Target, the Spo0E-like sporulation regulatory protein from Listeria: MISERQKLLNSIYQQLATVRTHSERYAENVSEKMLNASNKELELILGDVISYQLDYERKMENHPPRRRGDYDYR

Starting antibody Fv, numbered sequentially along each chain: VH: EVQLVESGGGLVQPGGSLRLSCATSGYISSWDPLHWMRQAPGKGLEWVAGILELIALTSYADSVKGRFTISVDKSKNTLYLQMNSLRAEDTAVYYCARNRFGKGRNGPIGPDVWGQGTLVTVSS VL: DIQMTQSPSSLSASVGDRVTITCRASQDLSGNLNWYQQKPGKAPKLLIYYASTLQSGVPSRFSGSGSGTDYTLTISSLQPEDFATYYCQQLFLVILTFGAGTKVEIK

Backbone model:
């Protein structure tokens, strides 16, 4: 059975996997906040991470990143 | 590269306890889930437990909930499975495995590195 | 939990045959489906992940396809080393589910 908490954790984790490619410190800080977070706190964290990624993408529309050859998904 | 070696298997009586160890070598990211699987003689693969240390998340198959505990000791680079209240149906080869991100993906791909297995026999 | 139905449970085939194994899930996996090969006495080996991506070092005669609830592993020309048991596997973060397996035997 996949609980509501498990679904929230998975959603945040997937968002953080994207965010960590350009904002590793922020992603680490979020993972620390997830420790012992309530489901209500996790919902807020998910919203914050989504907003953070959207803000990053808006910045990149105006200042496209230089090409990097390697990936950072480890 | 990454290598996993299980140990701690053996013969134990029903109701007994046993702790399995999985020594890890090479780089394993805190973002990679770790798992225990098992396979009873002549049977298929069964997932037992998983852990994601990054966020202290653990999960267990219904058949082992309340009896088994998965844990990691980062200082020793070792994954553990504490097995209590053992039953005959827990007899199996136990494997540990690492689950990493796929290239160009934003999530784990599934267990891609497995140990060789350690046999647990629960019998009078 | 997600239930996985793997078909057939066993099959007999000759070297050179095209072999197809299917896996059906009780709900949409959105491509989060893997295939494993296991030979007697050995740990499983990852062949294909995310339904169709071939793991490094796996021969190109192996391919995977499918979406939603229905997935297929194909071996285009069976080789002697391909006689083994094959498992599909679904994952959701730290939770895994394996199919019951398909034993591929020499005819």

Every structure here was predicted, and every binding outcome was inferred from those predictions rather than measured.

## Variant 1

The heavy-chain p.Trp31Phe + p.Phe101Leu variant was set against the parent sequence, initially the starting Fv, and its predicted binding was inferior. Phe31 kept a backbone hydrogen bond to target Tyr13 but stopped packing against it, while Leu101 lost target Tyr73. Both side chains were smaller, and the lost packing may have outweighed a new hydrogen bond from heavy-chain Ser29 to target Arg20.

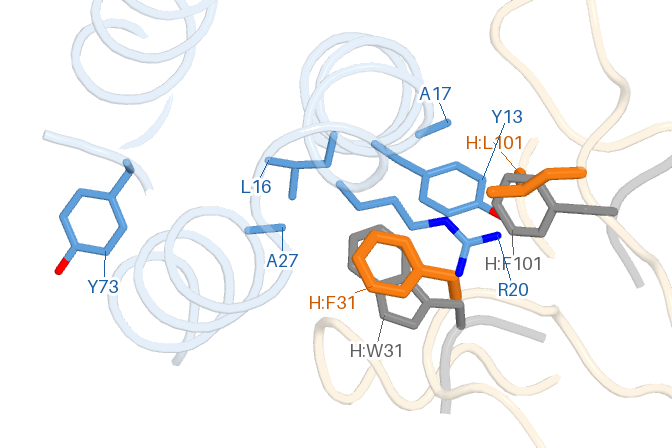
Heavy-chain p.Trp31Phe + p.Phe101Leu, with old side chains gray, new ones orange, and target residues, including Tyr13, Arg20 and Tyr73, blue. In every panel, a dashed line is a polar contact in that particular model; the text follows the consensus of the predictions, so the two can differ.

## Variant 2

After light-chain p.Leu96Ala, the antibody was predicted to bind more tightly. Neither side chain at this CDR-L3 position made steady target contact, so the effect was probably indirect. Light-chain Asn32 gained a hydrogen bond to target Gln14, while heavy-chain Phe101 and light-chain Ile95 reached target Leu16 and Ile2, respectively. Some packing on target Tyr13 and Gln6 was lost. The change entered the parent sequence.

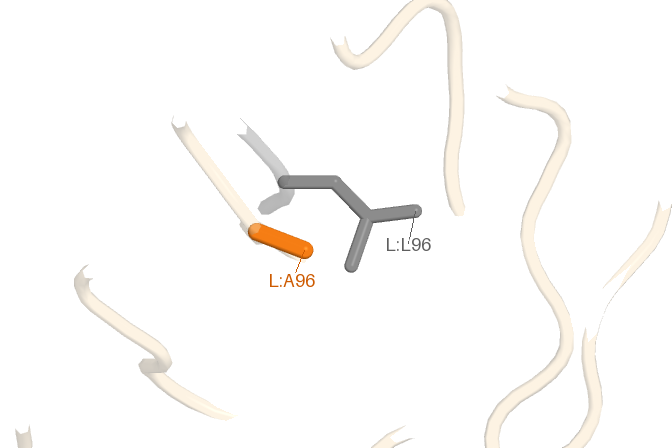
Light-chain p.Leu96Ala, with no target residue near enough to draw.

## Variant 3

According to the structural model, heavy-chain p.Arg105Pro + light-chain p.Gly31Ser left binding essentially unaffected. Heavy-chain Arg105 had made a backbone hydrogen bond to target Thr18, which proline only grazed. Light-chain position 31 had no steady contact either way. The bond appeared dispensable, and the parent sequence stayed.

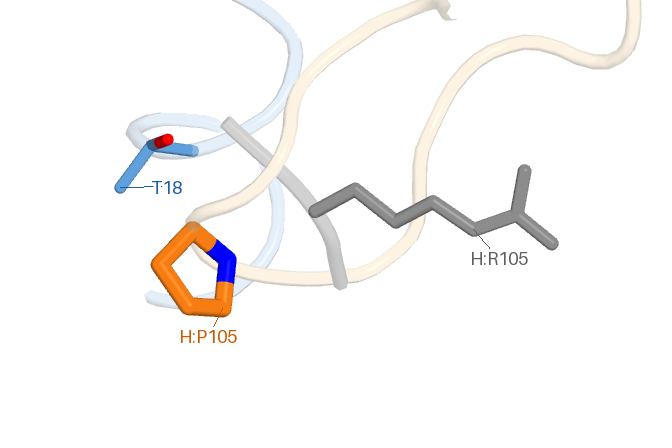
Heavy-chain p.Arg105Pro beside target Thr18.

## Variant 4

Predicted binding after heavy-chain p.Gly102Glu + light-chain p.Asn32Asp was about the same. Light-chain Asp32 lost the asparagine's hydrogen bonds to target Asn10 and Gln14, and heavy-chain Glu102 lost faint contacts with target Ala17 and Arg20. New packing of light-chain Phe92 against target Gln6 and Lys7 may have compensated. Neither change was kept.

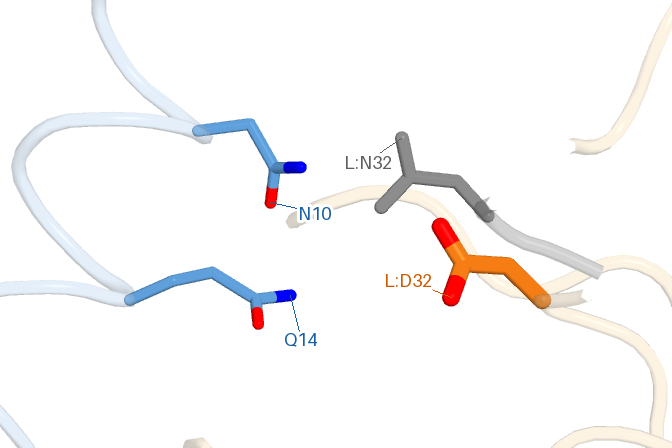
Light-chain p.Asn32Asp with target Asn10 and Gln14.

## Variant 5

The heavy-chain p.Leu54Tyr variant was compared with the parent sequence, and its predicted binding was far inferior. Tyrosine lay against target Ser31 as leucine had, but neighbouring heavy-chain Ile55 lost target Met34. The larger ring probably fitted poorly against this helix and disturbed the hydrophobic packing of CDR-H2.

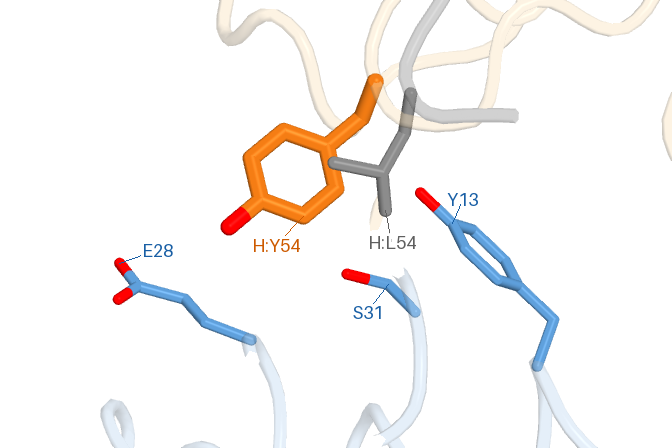
Heavy-chain p.Leu54Tyr with target Tyr13, Glu28 and Ser31.

## Variant 6

After heavy-chain p.Leu54Gly + p.Asn106Val, the antibody was expected to bind more loosely. Lacking a side chain, Gly54 gave up the packing on target Ser31. Position 106 merely traded a marginal contact with target Gln14 for others with Ala17 and Thr18. Losing leucine seemed the likelier cause, although the changes were not separated.

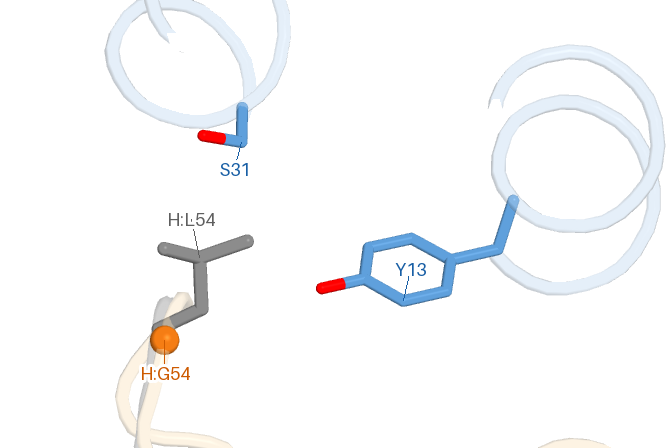
Heavy-chain p.Leu54Gly with target Tyr13 and Ser31.

## Variant 7

In the structural model, heavy-chain p.Leu54Phe + p.Leu57Phe greatly decreased binding. Phe54 kept target Ser31 and added Leu16, and Phe57 still met target Leu9. However, light-chain Asn32 lost its hydrogen bond to target Gln14, and light-chain Ile95 lost target Gln6. Alongside the tyrosine result, this suggested that position 54 tolerated aromatic bulk badly, though Phe57 may have contributed.

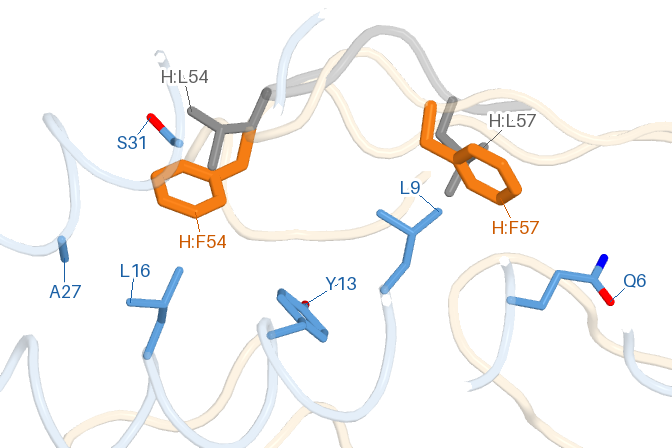
Heavy-chain p.Leu54Phe + p.Leu57Phe among target residues including Leu9, Leu16 and Ser31.

## Variant 8

Computed binding after heavy-chain p.Gly107Leu + light-chain p.Ile95Met was roughly unchanged. Heavy-chain Gly107 had brushed target Gln14 and Ala17, whereas leucine found no steady partner here. Light-chain Ile95 had rested against target Ile2 and Gln6, but the more flexible methionine only skimmed Gln6. These losses carried no evident net cost, and the parent sequence was retained.

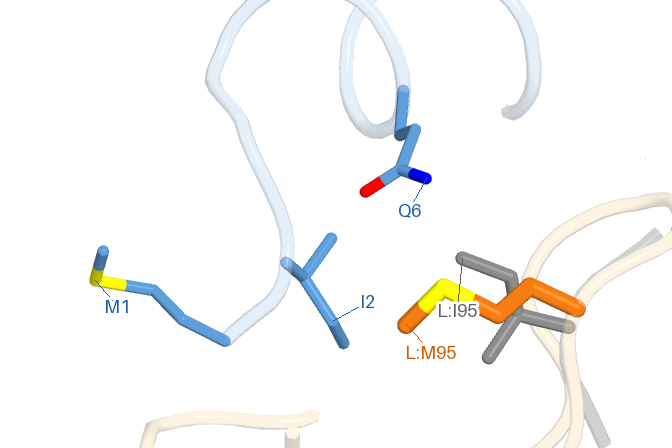
Light-chain p.Ile95Met with target Met1, Ile2 and Gln6.

## Variant 9

The heavy-chain p.Ile55Thr + p.Gly104Pro variant was set against the parent sequence, and its modelled binding was far inferior. Ile55 had packed against target Leu9 and Met34, while threonine made only glancing contact with target Ser31 and Leu35. Pro104 exchanged a faint contact with target Thr21 for packing on Tyr73. A small polar residue probably suited the hydrophobic patch poorly, but proline could also have strained CDR-H3.

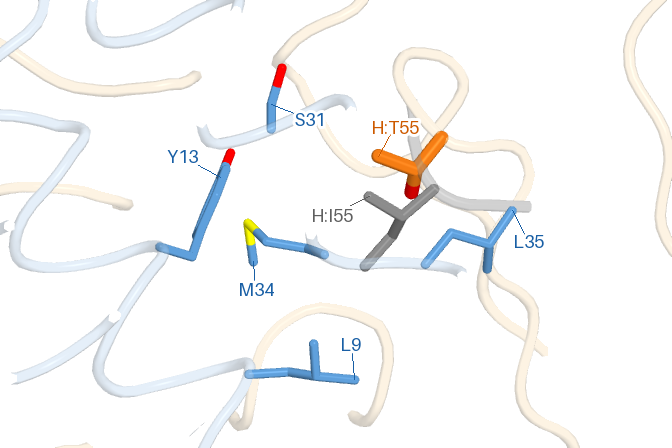
Heavy-chain p.Ile55Thr with target residues including Leu9, Ser31, Met34 and Leu35.

## Variant 10

After heavy-chain p.Ile55Val + light-chain p.Phe92His, the antibody was predicted to bind less tightly. Valine kept target Leu9 and Met34, and histidine kept target Ile2 and Asn10, but both offered less hydrophobic surface. Light-chain Leu93 also lost its backbone hydrogen bond to target Asn10, and light-chain Ile95 left target Gln6. Either change could have been responsible.

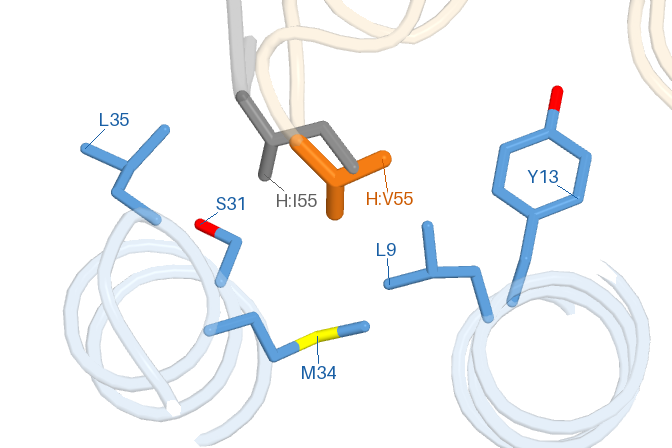
Heavy-chain p.Ile55Val with target residues including Leu9 and Met34.

## Variant 11

According to the model, light-chain p.Leu91Ile + p.Leu93Asp decreased binding. Position 91 lost only a marginal contact with target Asn10. Asp93 kept the backbone hydrogen bond to that residue and packed against it, but abandoned target Leu9 and Tyr13. A short, charged side chain was plausibly a poor substitute for leucine on that nonpolar surface.

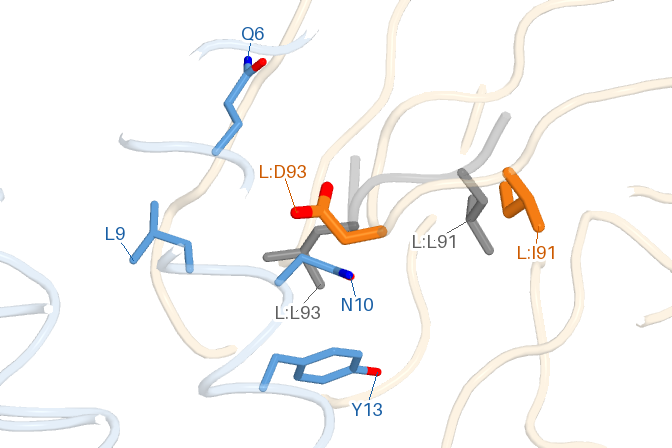
Light-chain p.Leu91Ile + p.Leu93Asp with target Gln6, Leu9, Asn10 and Tyr13.

## Variant 12

Predicted binding after heavy-chain p.Leu57Val was much the same. Leucine had packed against target Leu9, whereas the shorter valine scarcely reached target Gln6 and Leu9. This contact apparently contributed little, and the change was not adopted.

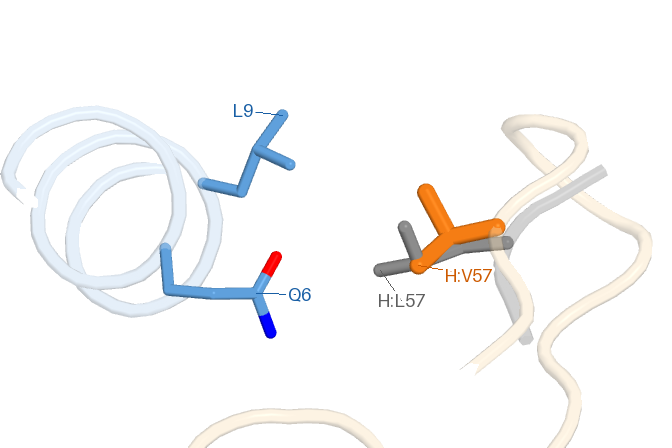
Heavy-chain p.Leu57Val with target Gln6 and Leu9.

## Variant 13

The heavy-chain p.Trp31Tyr variant was weighed against the parent sequence, and its computed binding was inferior. Tryptophan had spanned target Leu16, Arg20, Ala27 and Glu28, of which tyrosine retained only Arg20. New backbone hydrogen bonds joined heavy-chain Tyr31 to target Tyr13 and heavy-chain Gly104 to target Ala17, but apparently could not replace the broad indole surface. The earlier phenylalanine variant fitted this reading.

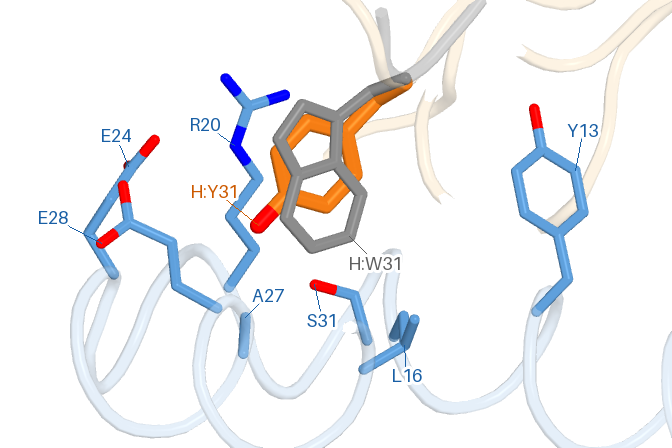
Heavy-chain p.Trp31Tyr with target residues including Tyr13, Leu16, Arg20, Ala27 and Glu28.

## Variant 14

After light-chain p.Phe92Tyr, the antibody was expected to bind more loosely. Both rings lay against target Ile2 and Asn10, so the contacts did not explain the result. Possibly the added hydroxyl was shielded from water without finding a hydrogen-bond partner; histidine, the other polar ring tried here, had also accompanied a predicted loss.

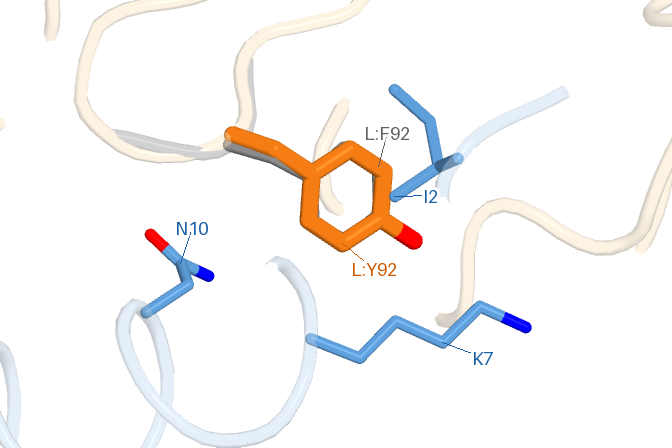
Light-chain p.Phe92Tyr with target Ile2, Lys7 and Asn10.

## Variant 15

In the structural model, light-chain p.Asp28Glu left binding essentially unaffected. The change preserved the charge at a CDR-L1 position where neither residue steadily touched the target. Light-chain Phe92 gained a backbone hydrogen bond to target Gln6 without apparent benefit, and the parent sequence stood.

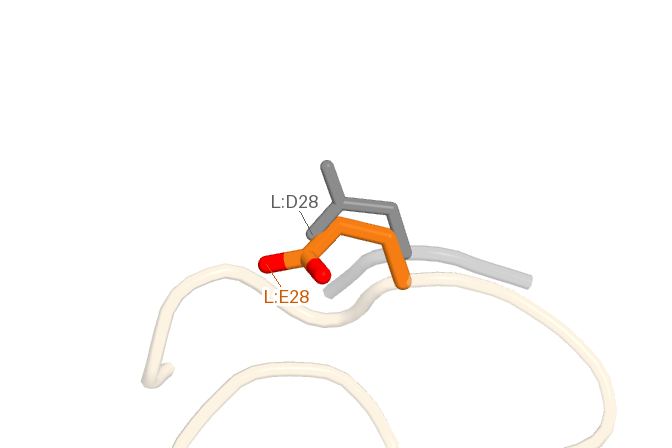
Light-chain p.Asp28Glu, with no target residue close enough to show.

## Variant 16

Predicted binding after heavy-chain p.Ser30Asp + p.Asn99Asp was stronger. Neither position held a steady target contact before or after, so direct contacts offered no explanation. The added negative charges might have attracted basic target residues such as Arg20 from a distance, or altered loop shape. Both changes joined the parent sequence, their separate contributions unknown.

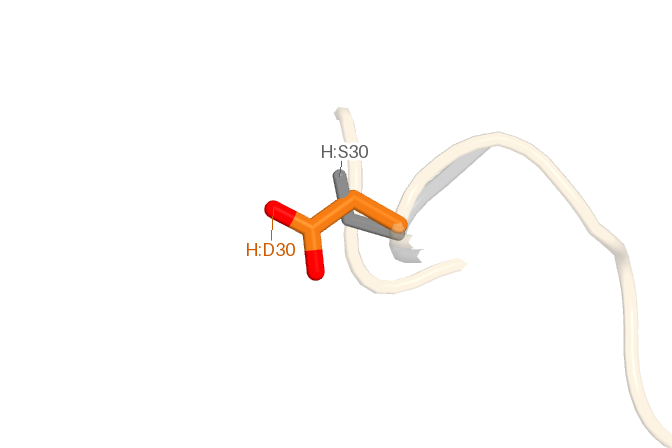
Heavy-chain p.Ser30Asp, with no target residue near enough to draw.

## Variant 17

The heavy-chain p.Gly107Leu + light-chain p.Asn32Pro variant was set against the parent sequence, and its predicted binding was superior. Light-chain Pro32 gave up hydrogen bonds to target Asn10 and Gln14, while heavy-chain Leu107 packed against Gln14, which glycine had only brushed. Light-chain Leu29 gained target Ile2 and light-chain Phe92 gained target Gln6 and Lys7, although some packing on target Met1, Leu16 and Glu28 disappeared.

The same leucine had found no steady contact in variant 8, so proline may have made room for it or reshaped CDR-L1. Neither change was tested alone, and both were kept.

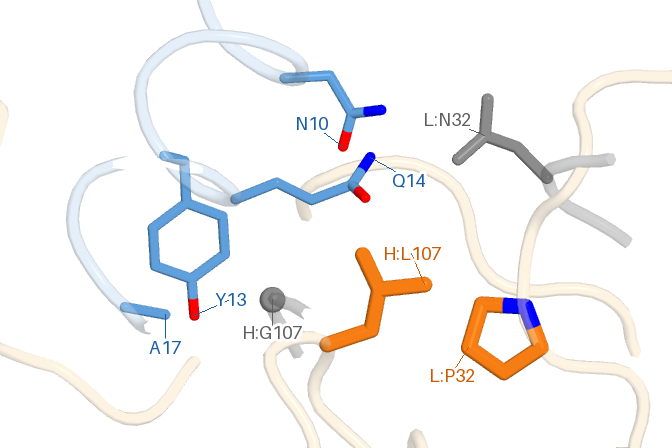
Heavy-chain p.Gly107Leu + light-chain p.Asn32Pro with target Asn10, Tyr13, Gln14 and Ala17.

## The resulting antibody

The best design combined heavy-chain p.Ser30Asp + p.Asn99Asp + p.Gly107Leu with light-chain p.Asn32Pro + p.Leu96Ala. Its predicted binding was far better than that of the starting Fv, and its interface was modelled with confidence.

Final sequence: VH: EVQLVESGGGLVQPGGSLRLSCATSGYISDWDPLHWMRQAPGKGLEWVAGILELIALTSYADSVKGRFTISVDKSKNTLYLQMNSLRAEDTAVYYCARDRFGKGRNLPIGPDVWGQGTLVTVSS VL: DIQMTQSPSSLSASVGDRVTITCRASQDLSGPLNWYQQKPGKAPKLLIYYASTLQSGVPSRFSGSGSGTDYTLTISSLQPEDFATYYCQQLFLVIATFGAGTKVEIK

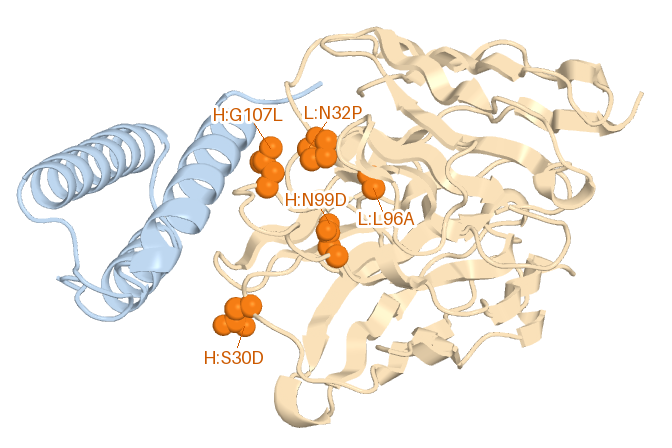
The final complex, with the target pale blue, the antibody pale orange, and side chains differing from the start as orange spheres.

## What the predictions favored

The predictions favored hydrophobic packing along the target's helices. Heavy-chain Leu52, Leu54, Phe101 and Pro108 surrounded target Tyr13, and heavy-chain Trp31 covered target Leu16, Ala17, Arg20 and Ala27. The preferred heavy-chain side chains were a broad indole at 31, a medium aliphatic group at 54, and isoleucine at 55 against target Leu9 and Met34. On the light chain, they were a nonpolar ring at 92, spanning target Ile2, Gln6, Lys7 and Asn10, and leucine at 93 beside target Leu9.

Predicted gains came from around this core: alanine at light-chain 96, paired aspartates at heavy-chain 30 and 99, and heavy-chain Leu107 together with light-chain Pro32. The clearest things to avoid were a smaller ring at heavy-chain 31, an aromatic at heavy-chain 54 and a polar ring at light-chain 92. Paired changes also argued, less directly, against glycine at heavy-chain 54, smaller or polar residues at heavy-chain 55, and an acidic residue at light-chain 93.